# A minibinder against a cupin domain-containing protein

Target, from unclassified Lentisphaerota: MIKLAGTYELETRKNMKSGPGEVTLEKFFVKEDFGGGQRVRVCSKLILPPGSGIGLHAHEGEDEVYIVTKGRGKVNDNGTIAEITVGDTVLTGKGNSHAVECVGDETLEIIALVVTY

Starting binder: GAAEPFYSEAELLYLIRETRERIANPGEDPDNVGLPPLSLEREVRHNRRTLAFLQEMLREVQQ

The two are predicted to dock like this:
């Protein structure tokens, strides 16, 4: 299955997980696109303009991978705080919580993958 | 408190209130629009873990 740039479904969430501002999800694939047990629940680009973030939330029975593709962010991964930029990755699961916020004047873009057990 | 806190005390109090509301009223959470019942149960479990973590961070900031 091939999907072309510019054709993805977009969803904008205000105060996602009680975070600041608005976050846009660009959905590369939805759960129903996958075979097997359909274990990929999220396969999207997260678009966080300046002033936006995703509030603290947990992942249990699933793992979430962030891959930063543009901009800079500040992440709290279950108490570990770091600034992240292009090429950095975050893996959160096993009941742990994470939050991320855009840092600076450039939009933060993250590829997010959620895989369920 | 810990060096370099991610949230201020005011932010933690806000997030705790919001997270409690999401646990109590998962169908009213904008992040849960269109989710089936089992997915709502998952979100409540996730929010309970988040609440516990927020409460721990609050205790650390208040010391």
């Amino acid at each position: 299955m091939i999907k072309l740039a510019g054709t993805y479904e977009l969803e904008t969430r205000k105060n996602m997980k009680s975070g600041p501002g608005e976050v846009t999800l660009e959905k590369f694939f939805v759960k129903e696109d996958f075979g097997g047990g359909q274990r990929v629940r999220v396969c999207s680009k997260l678009i966080l303009p300046p002033g936006s973030g995703i509030g603290l939330h947990a992942h249990e029975g699933e793992d979430e991978v962030y891959i930063v593709t543009k901009g800079r962010g500040k992440v709290n991964d279950n108490g570990t705080i770091a600034e992240i930029t292009v090429g950095d990755t975050v893996l959160t699961g096993k009941g742990n919580s994470h939050a991320v916020e855009c840092v600076g004047d450039e939009t933060l873009e993250i590829i997010a993958l959620v895989v369920t057990y | 408190g810990a060096a370099e806190p991610f949230y201020s005390e005011a932010e933690l109090l806000y997030l705790i209130r919001e997270t409690r509301e999401r646990i109590a009223n998962p169908g009213e959470d904008p992040d849960n629009v269109g989710l089936p019942p089992l997915s709502l149960e998952r979100e409540v479990r996730h929010n309970r873990r988040t609440l516990a973590f927020l409460q721990e961070m609050l205790r650390e900031v208040q010391q």

The site spanned a target loop around K17 and S18, flanked by R13 and R41; the stretch from L56 to E62; and a strand surface including V75, I81 and A99. The binder met it with two helices and its loops. All structures and binding effects here were computed, and none was tested experimentally. Each trial was compared with the parent sequence, the best design up to that point.

## Helix 2 and the central loop

Trial 1 made D31E+R42I+L54Q. Binder D31 had hydrogen-bonded to the target's K17 backbone, while binder R42 lay against like-charged target R41 and binder L54 against target L56. According to the model, these substitutions likely diminished binding. No reliable pose emerged, leaving the cause open.

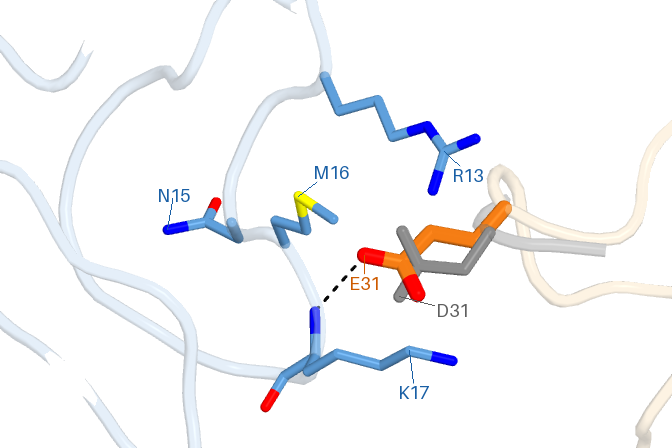
D31E beside target R13, N15, M16 and K17, with the old side chain gray, the new one orange and target residues blue. These views use one predicted model apiece and draw its polar contacts as dashes; the text follows the consensus of the predictions, so the two can differ.

Trial 2 made R42K+F53W, changing the arginine near target R41 and a ring resting on target L56 and N78. Compared with the parent sequence, it produced looser predicted binding. The model could not place it confidently; lysine retained the positive charge, and tryptophan may have been too large.

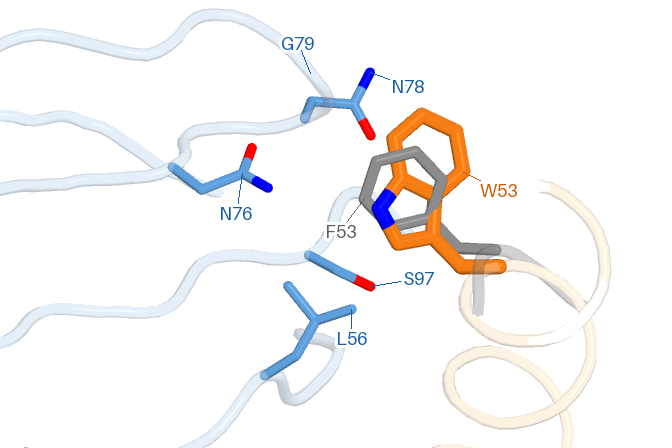
F53W near target L56, N76, N78 and S97.

Trial 3 changed the same positions with R42Y+F53W. Predicted affinity went down, again without a dependable pose. Removing the charge did not rescue the design, casting suspicion on the shared tryptophan, although it was never tested alone.

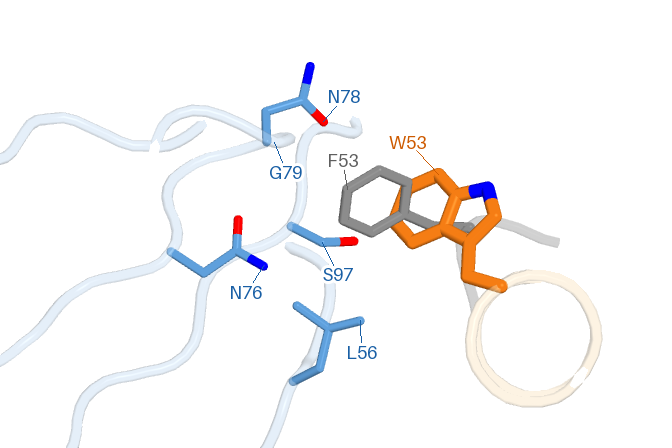
F53W with target L56, N76, N78, G79 and S97.

Trial 4 made H46Q+R49A+F53M. Binder H46 had hydrogen-bonded to the backbone of target A58 and E60, R49 had formed a salt bridge with target E60, and F53 had covered target L56 and N78. The model suggested enhanced binding, and this became the parent sequence.

Binder Q46 kept the E60 backbone bond, A49 gave up the salt bridge, and M53 preserved the packing. Elsewhere, binder Y7 gained a bond to target L56's backbone, Y14 reached target S18, and D29 replaced E43 as the salt-bridge partner of target K17. Binder R42 left target R41. Slimmer side chains may have let the helix settle better, but none could be credited individually.

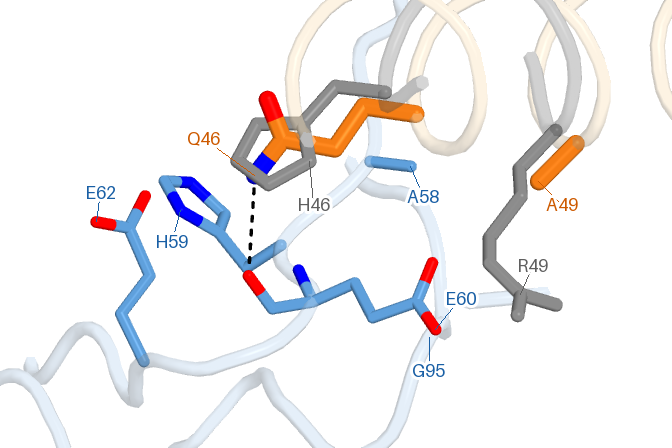
H46Q and R49A beside target A58, H59, E60, E62 and G95.

Trial 5 made V33D+R42Q. Binder V33 had no consistent target contact, and R42 now rested on target E60. Relative to the parent sequence, the pair produced tighter predicted binding and was carried forward. Binder Q42 hydrogen-bonded to target E60's backbone, while D33 only brushed target E11 and R13. Both changes made the binder less positive, which plausibly suited the nearby target arginines.

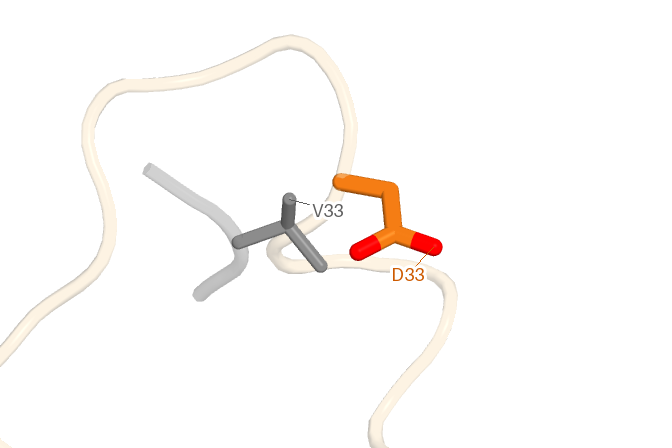
V33D, with no target residue close enough to be drawn.

## The loop facing K17 and its flanking helices

Trial 6 made E18S+D31N+M57W. Binder E18 had touched target S18, D31 had engaged target R13, M16 and K17, and M57 had grazed target L56 and N76. Predicted affinity fell sharply, and no trustworthy pose remained. Losing acids near a basic target loop could have contributed, as could tryptophan's bulk.

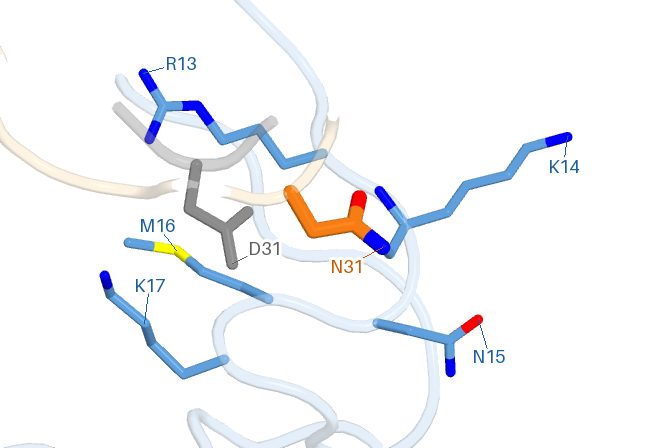
D31N, with the variant overlaid on the earlier design's pose, beside target R13 through K17.

Trial 7 made L35Y+A49D+M57R. All three binder residues had made only light contact: L35 with target R41, A49 with target A58, G95 and S97, and M57 with target L56 and N76. The model indicated greatly diminished binding and offered no convincing pose. One possibility was that D49 put an unwelcome negative charge near target E60.

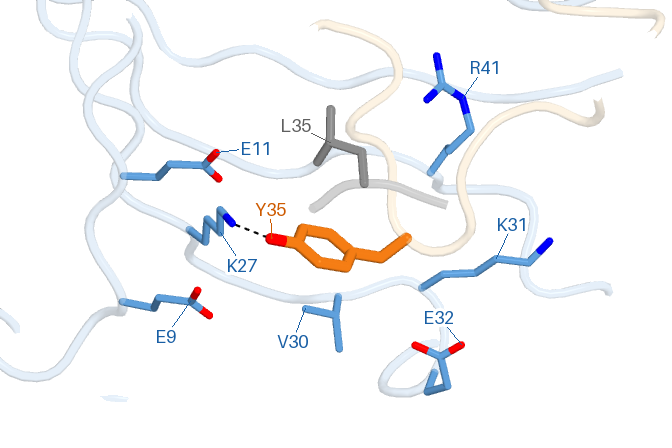
L35Y among target residues including K27, K31, E32 and R41.

Trial 8 made E18L+D31E+L38R, altering the contacts with target S18 and the K17 loop, plus a leucine skimming target E62. Against the parent sequence, it produced much looser predicted binding. Binder L18 and E31 made only glancing contacts, and the K17 backbone bond disappeared. Binder R38 paired with target E62 but sat near target K17 and R41, whose repulsion may have offset that gain.

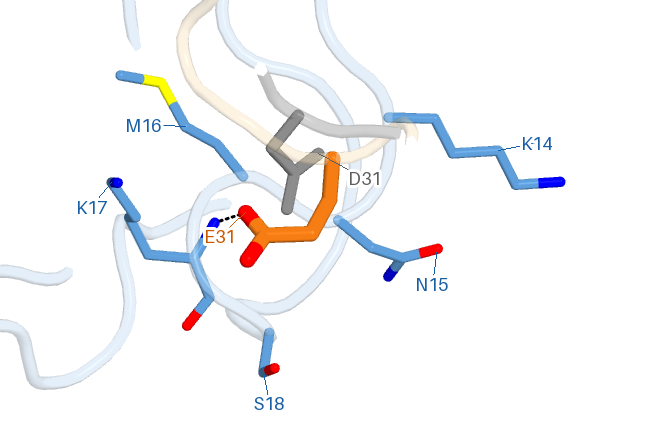
D31E, with the old binder overlaid on the new pose, beside target K14 through S18.

## The approach to helix 2

Trial 9 made L35P+S39P. Binder L35 had grazed target R41, and S39 had no lasting target contact. Predicted affinity went up, and this became the parent sequence. Neither proline touched the target consistently, and binder T50 lost its packing on target L56, so the contacts did not explain the gain. Proline restricts backbone motion and may have steadied the loop in a suitable shape.

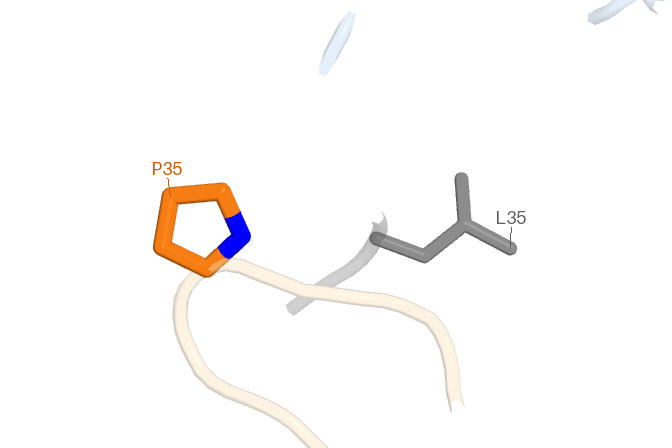
L35P, with the old binder overlaid on the new pose and no target residue near enough to draw.

## The N-terminal loop and helix 1

Trial 10 made F6V+R45K. Binder F6 had spread across target K74, V75, N76, I81, A99 and E101, and R45 had formed a salt bridge with target E60. By the model's estimate, binding was greatly diminished, with no credible pose. Valine probably could not cover the ring's broad footprint, though lysine's shorter reach might also have mattered.

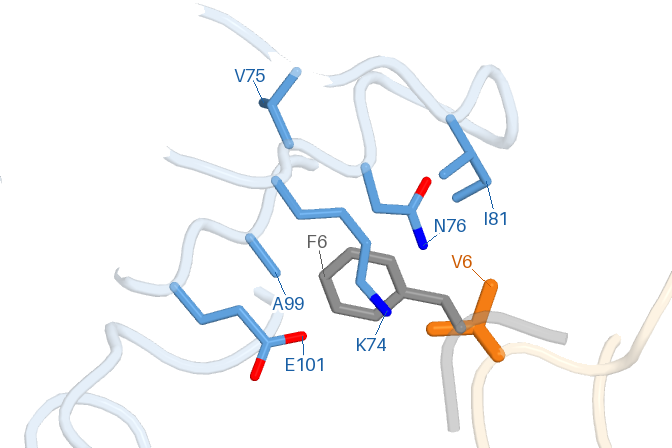
F6V against target K74, V75, N76, I81, A99 and E101.

Trial 11 made E4K+R22F. Binder E4 had brushed target I81, and R22 had hydrogen-bonded to target S18. Compared with the parent sequence, predicted binding was much looser. Neither new residue held a contact. Binder P35 and P36 found new contacts, but Y14 and E18 left target S18, and D29 lost target K17. Phenylalanine's inability to replace the hydrogen bond may have loosened this region.

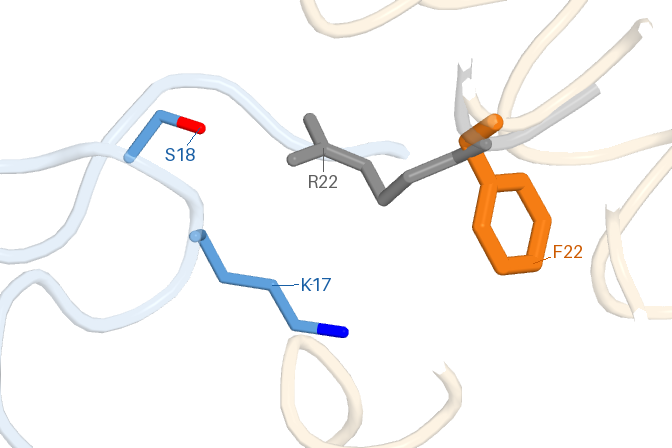
R22F near target K17 and S18.

Trial 12 made Y7F+D31L. Binder Y7 had bonded to target L56's backbone, and D31 had combined its K17 backbone bond with a salt bridge to target R13. Predicted affinity dropped steeply. Binder F7 packed on target L56 and A99, L31 merely grazed target K14, and D29 lost its salt bridge. Added nonpolar packing apparently could not replace these polar interactions.

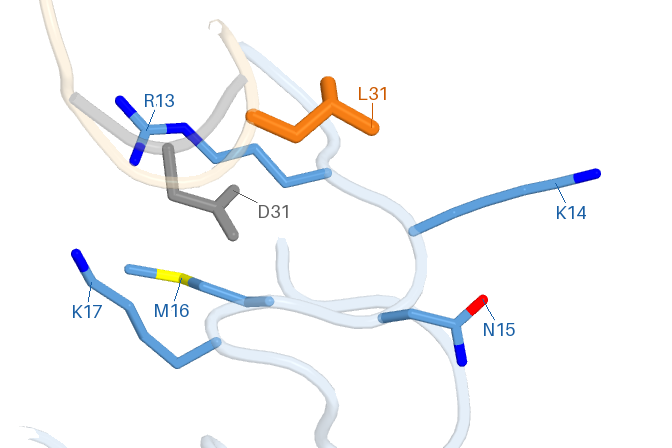
D31L beside target R13 through K17.

Trial 13 made L15E+P35L. Binder L15 had rested on target S18, while P35 had no steady partner. The model pointed to greatly diminished binding. Binder E15 still touched target S18 and L35 reached target V42, but Y14 lost S18. Burying a charge or freeing the loop could have been costly; the contacts alone did not settle it.

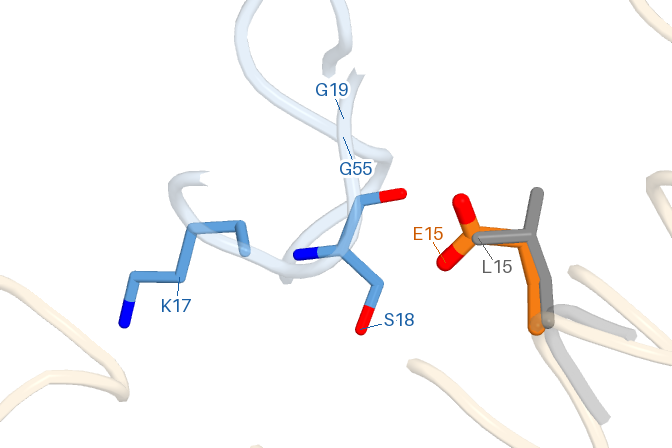
L15E near target K17, S18, G19 and G55.

## Packing around R41, S18 and L56

Trial 14 made E4S+L38F+L54I. These binder residues had respectively grazed target I81 and packed on target R41 and L56. Relative to the parent sequence, predicted binding was far looser. Binder S4 and F38 kept similar contacts, but I54 only brushed L56. Binder E18 gained a bond to target S18, while L15 left it, and R45 and Q46 lost bonds to target E60 and E62. The altered shapes may have displaced helix 2.

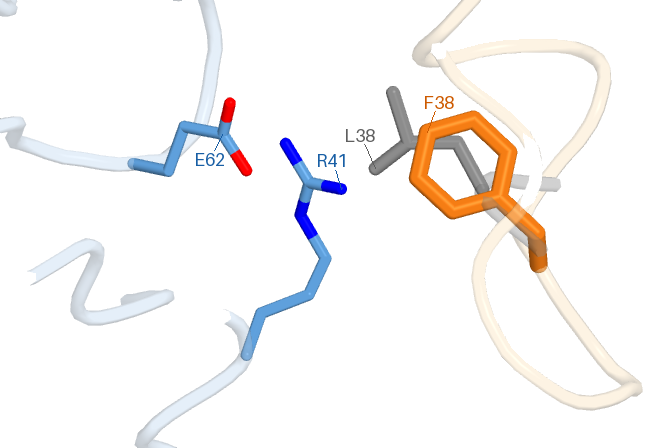
L38F near target R41 and E62.

Trial 15 made L15I+D31E, changing the leucine on target S18 and the aspartate engaging target R13, M16 and K17. Predicted affinity went down. Binder I15 still packed on S18, and E31 kept the backbone bond but shifted its salt bridge from R13 to K17. With so much preserved, the cause was unclear; side-chain length or branching may have mattered.

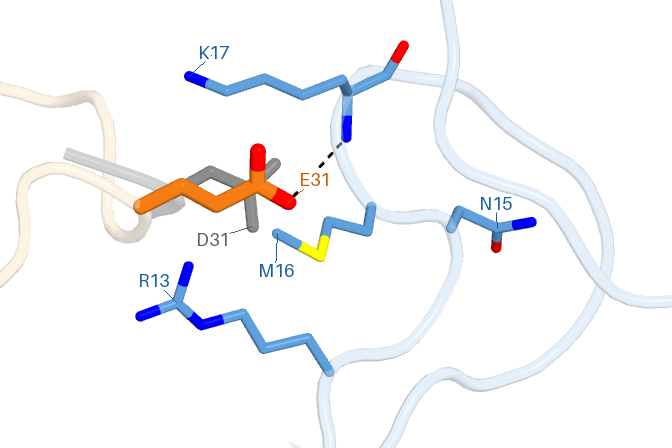
D31E alongside target R13, N15, M16 and K17.

## The L56 to E62 stretch

Trial 16 made Y7H+L15S+Q46L. Binder Y7 had bonded to target L56's backbone, L15 had touched target S18, and Q46 had bonded to target E62 and the E60 backbone. The model suggested greatly diminished binding and found no assured pose. Leucine could not supply glutamine's hydrogen bonds, one of several possible causes.

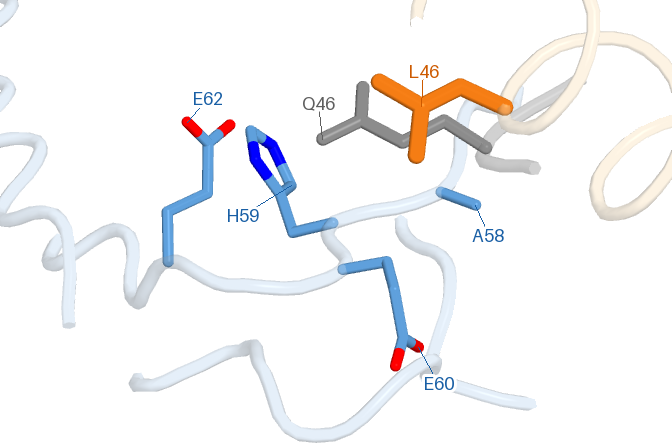
Q46L beside target A58, H59, E60 and E62.

Trial 17 made T50L+M57I. Binder T50 had packed on target H57 and bonded to target A58's backbone, while M57 had skimmed target L56 and N76. Against the parent sequence, it produced much looser predicted binding. Binder L50 packed on L56 and H57 without that bond, and I57 only grazed L56. Binder Y14, L15 and E18 all left target S18, suggesting that the larger side chain at 50 may have tilted the binder.

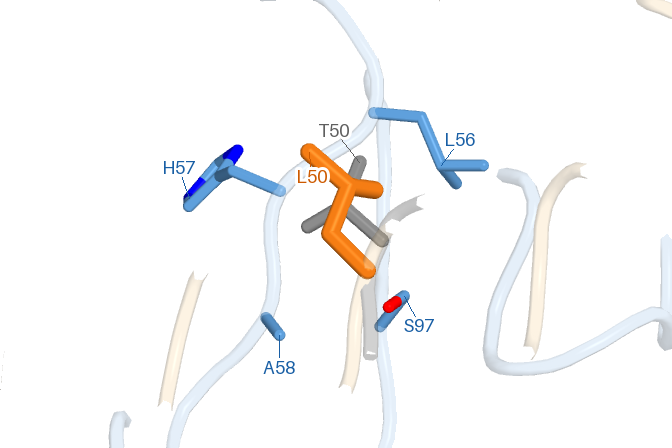
T50L beside target L56, H57, A58 and S97.

## The interface as a whole

The best design came from trial 9 and carried V33D+L35P+S39P+R42Q+H46Q+R49A+F53M. Its predicted binding was far better than the starting binder's, and its interface was modeled with confidence.

Its sequence: GAAEPFYSEAELLYLIRETRERIANPGEDPDNDGPPPLPLEQEVRQNRATLAMLQEMLREVQQ

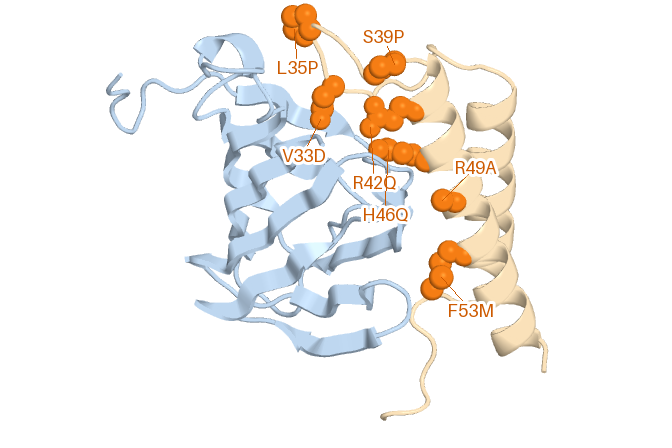
The final complex, with the target pale blue, the binder pale orange and side chains differing from the start as orange spheres.

Because substitutions always came in groups, individual preferences remained inferences. The predictions favored a broad aromatic ring at binder 6 on the target's strand surface, and hydrogen-bonding side chains at 7, 42, 46 and 50 facing the target backbone from L56 to E60. Binder R45 paired with target E60, a small residue suited 49, and M53 and L54 covered target L56.

At the basic patch, the predictions favored aspartates at binder 29, 31 and 33, which in this design paired with target K17, R13, and both R13 and R41, respectively. Binder Y14, L15, E18 and R22 surrounded target S18, L38 rested on target R41, and prolines at 35 and 39 possibly steadied the loop. The predictions argued against replacing D31, even with glutamate, adding positive charge near target K17 and R41, enlarging position 53, or trading hydrogen bonds to the target backbone for nonpolar bulk.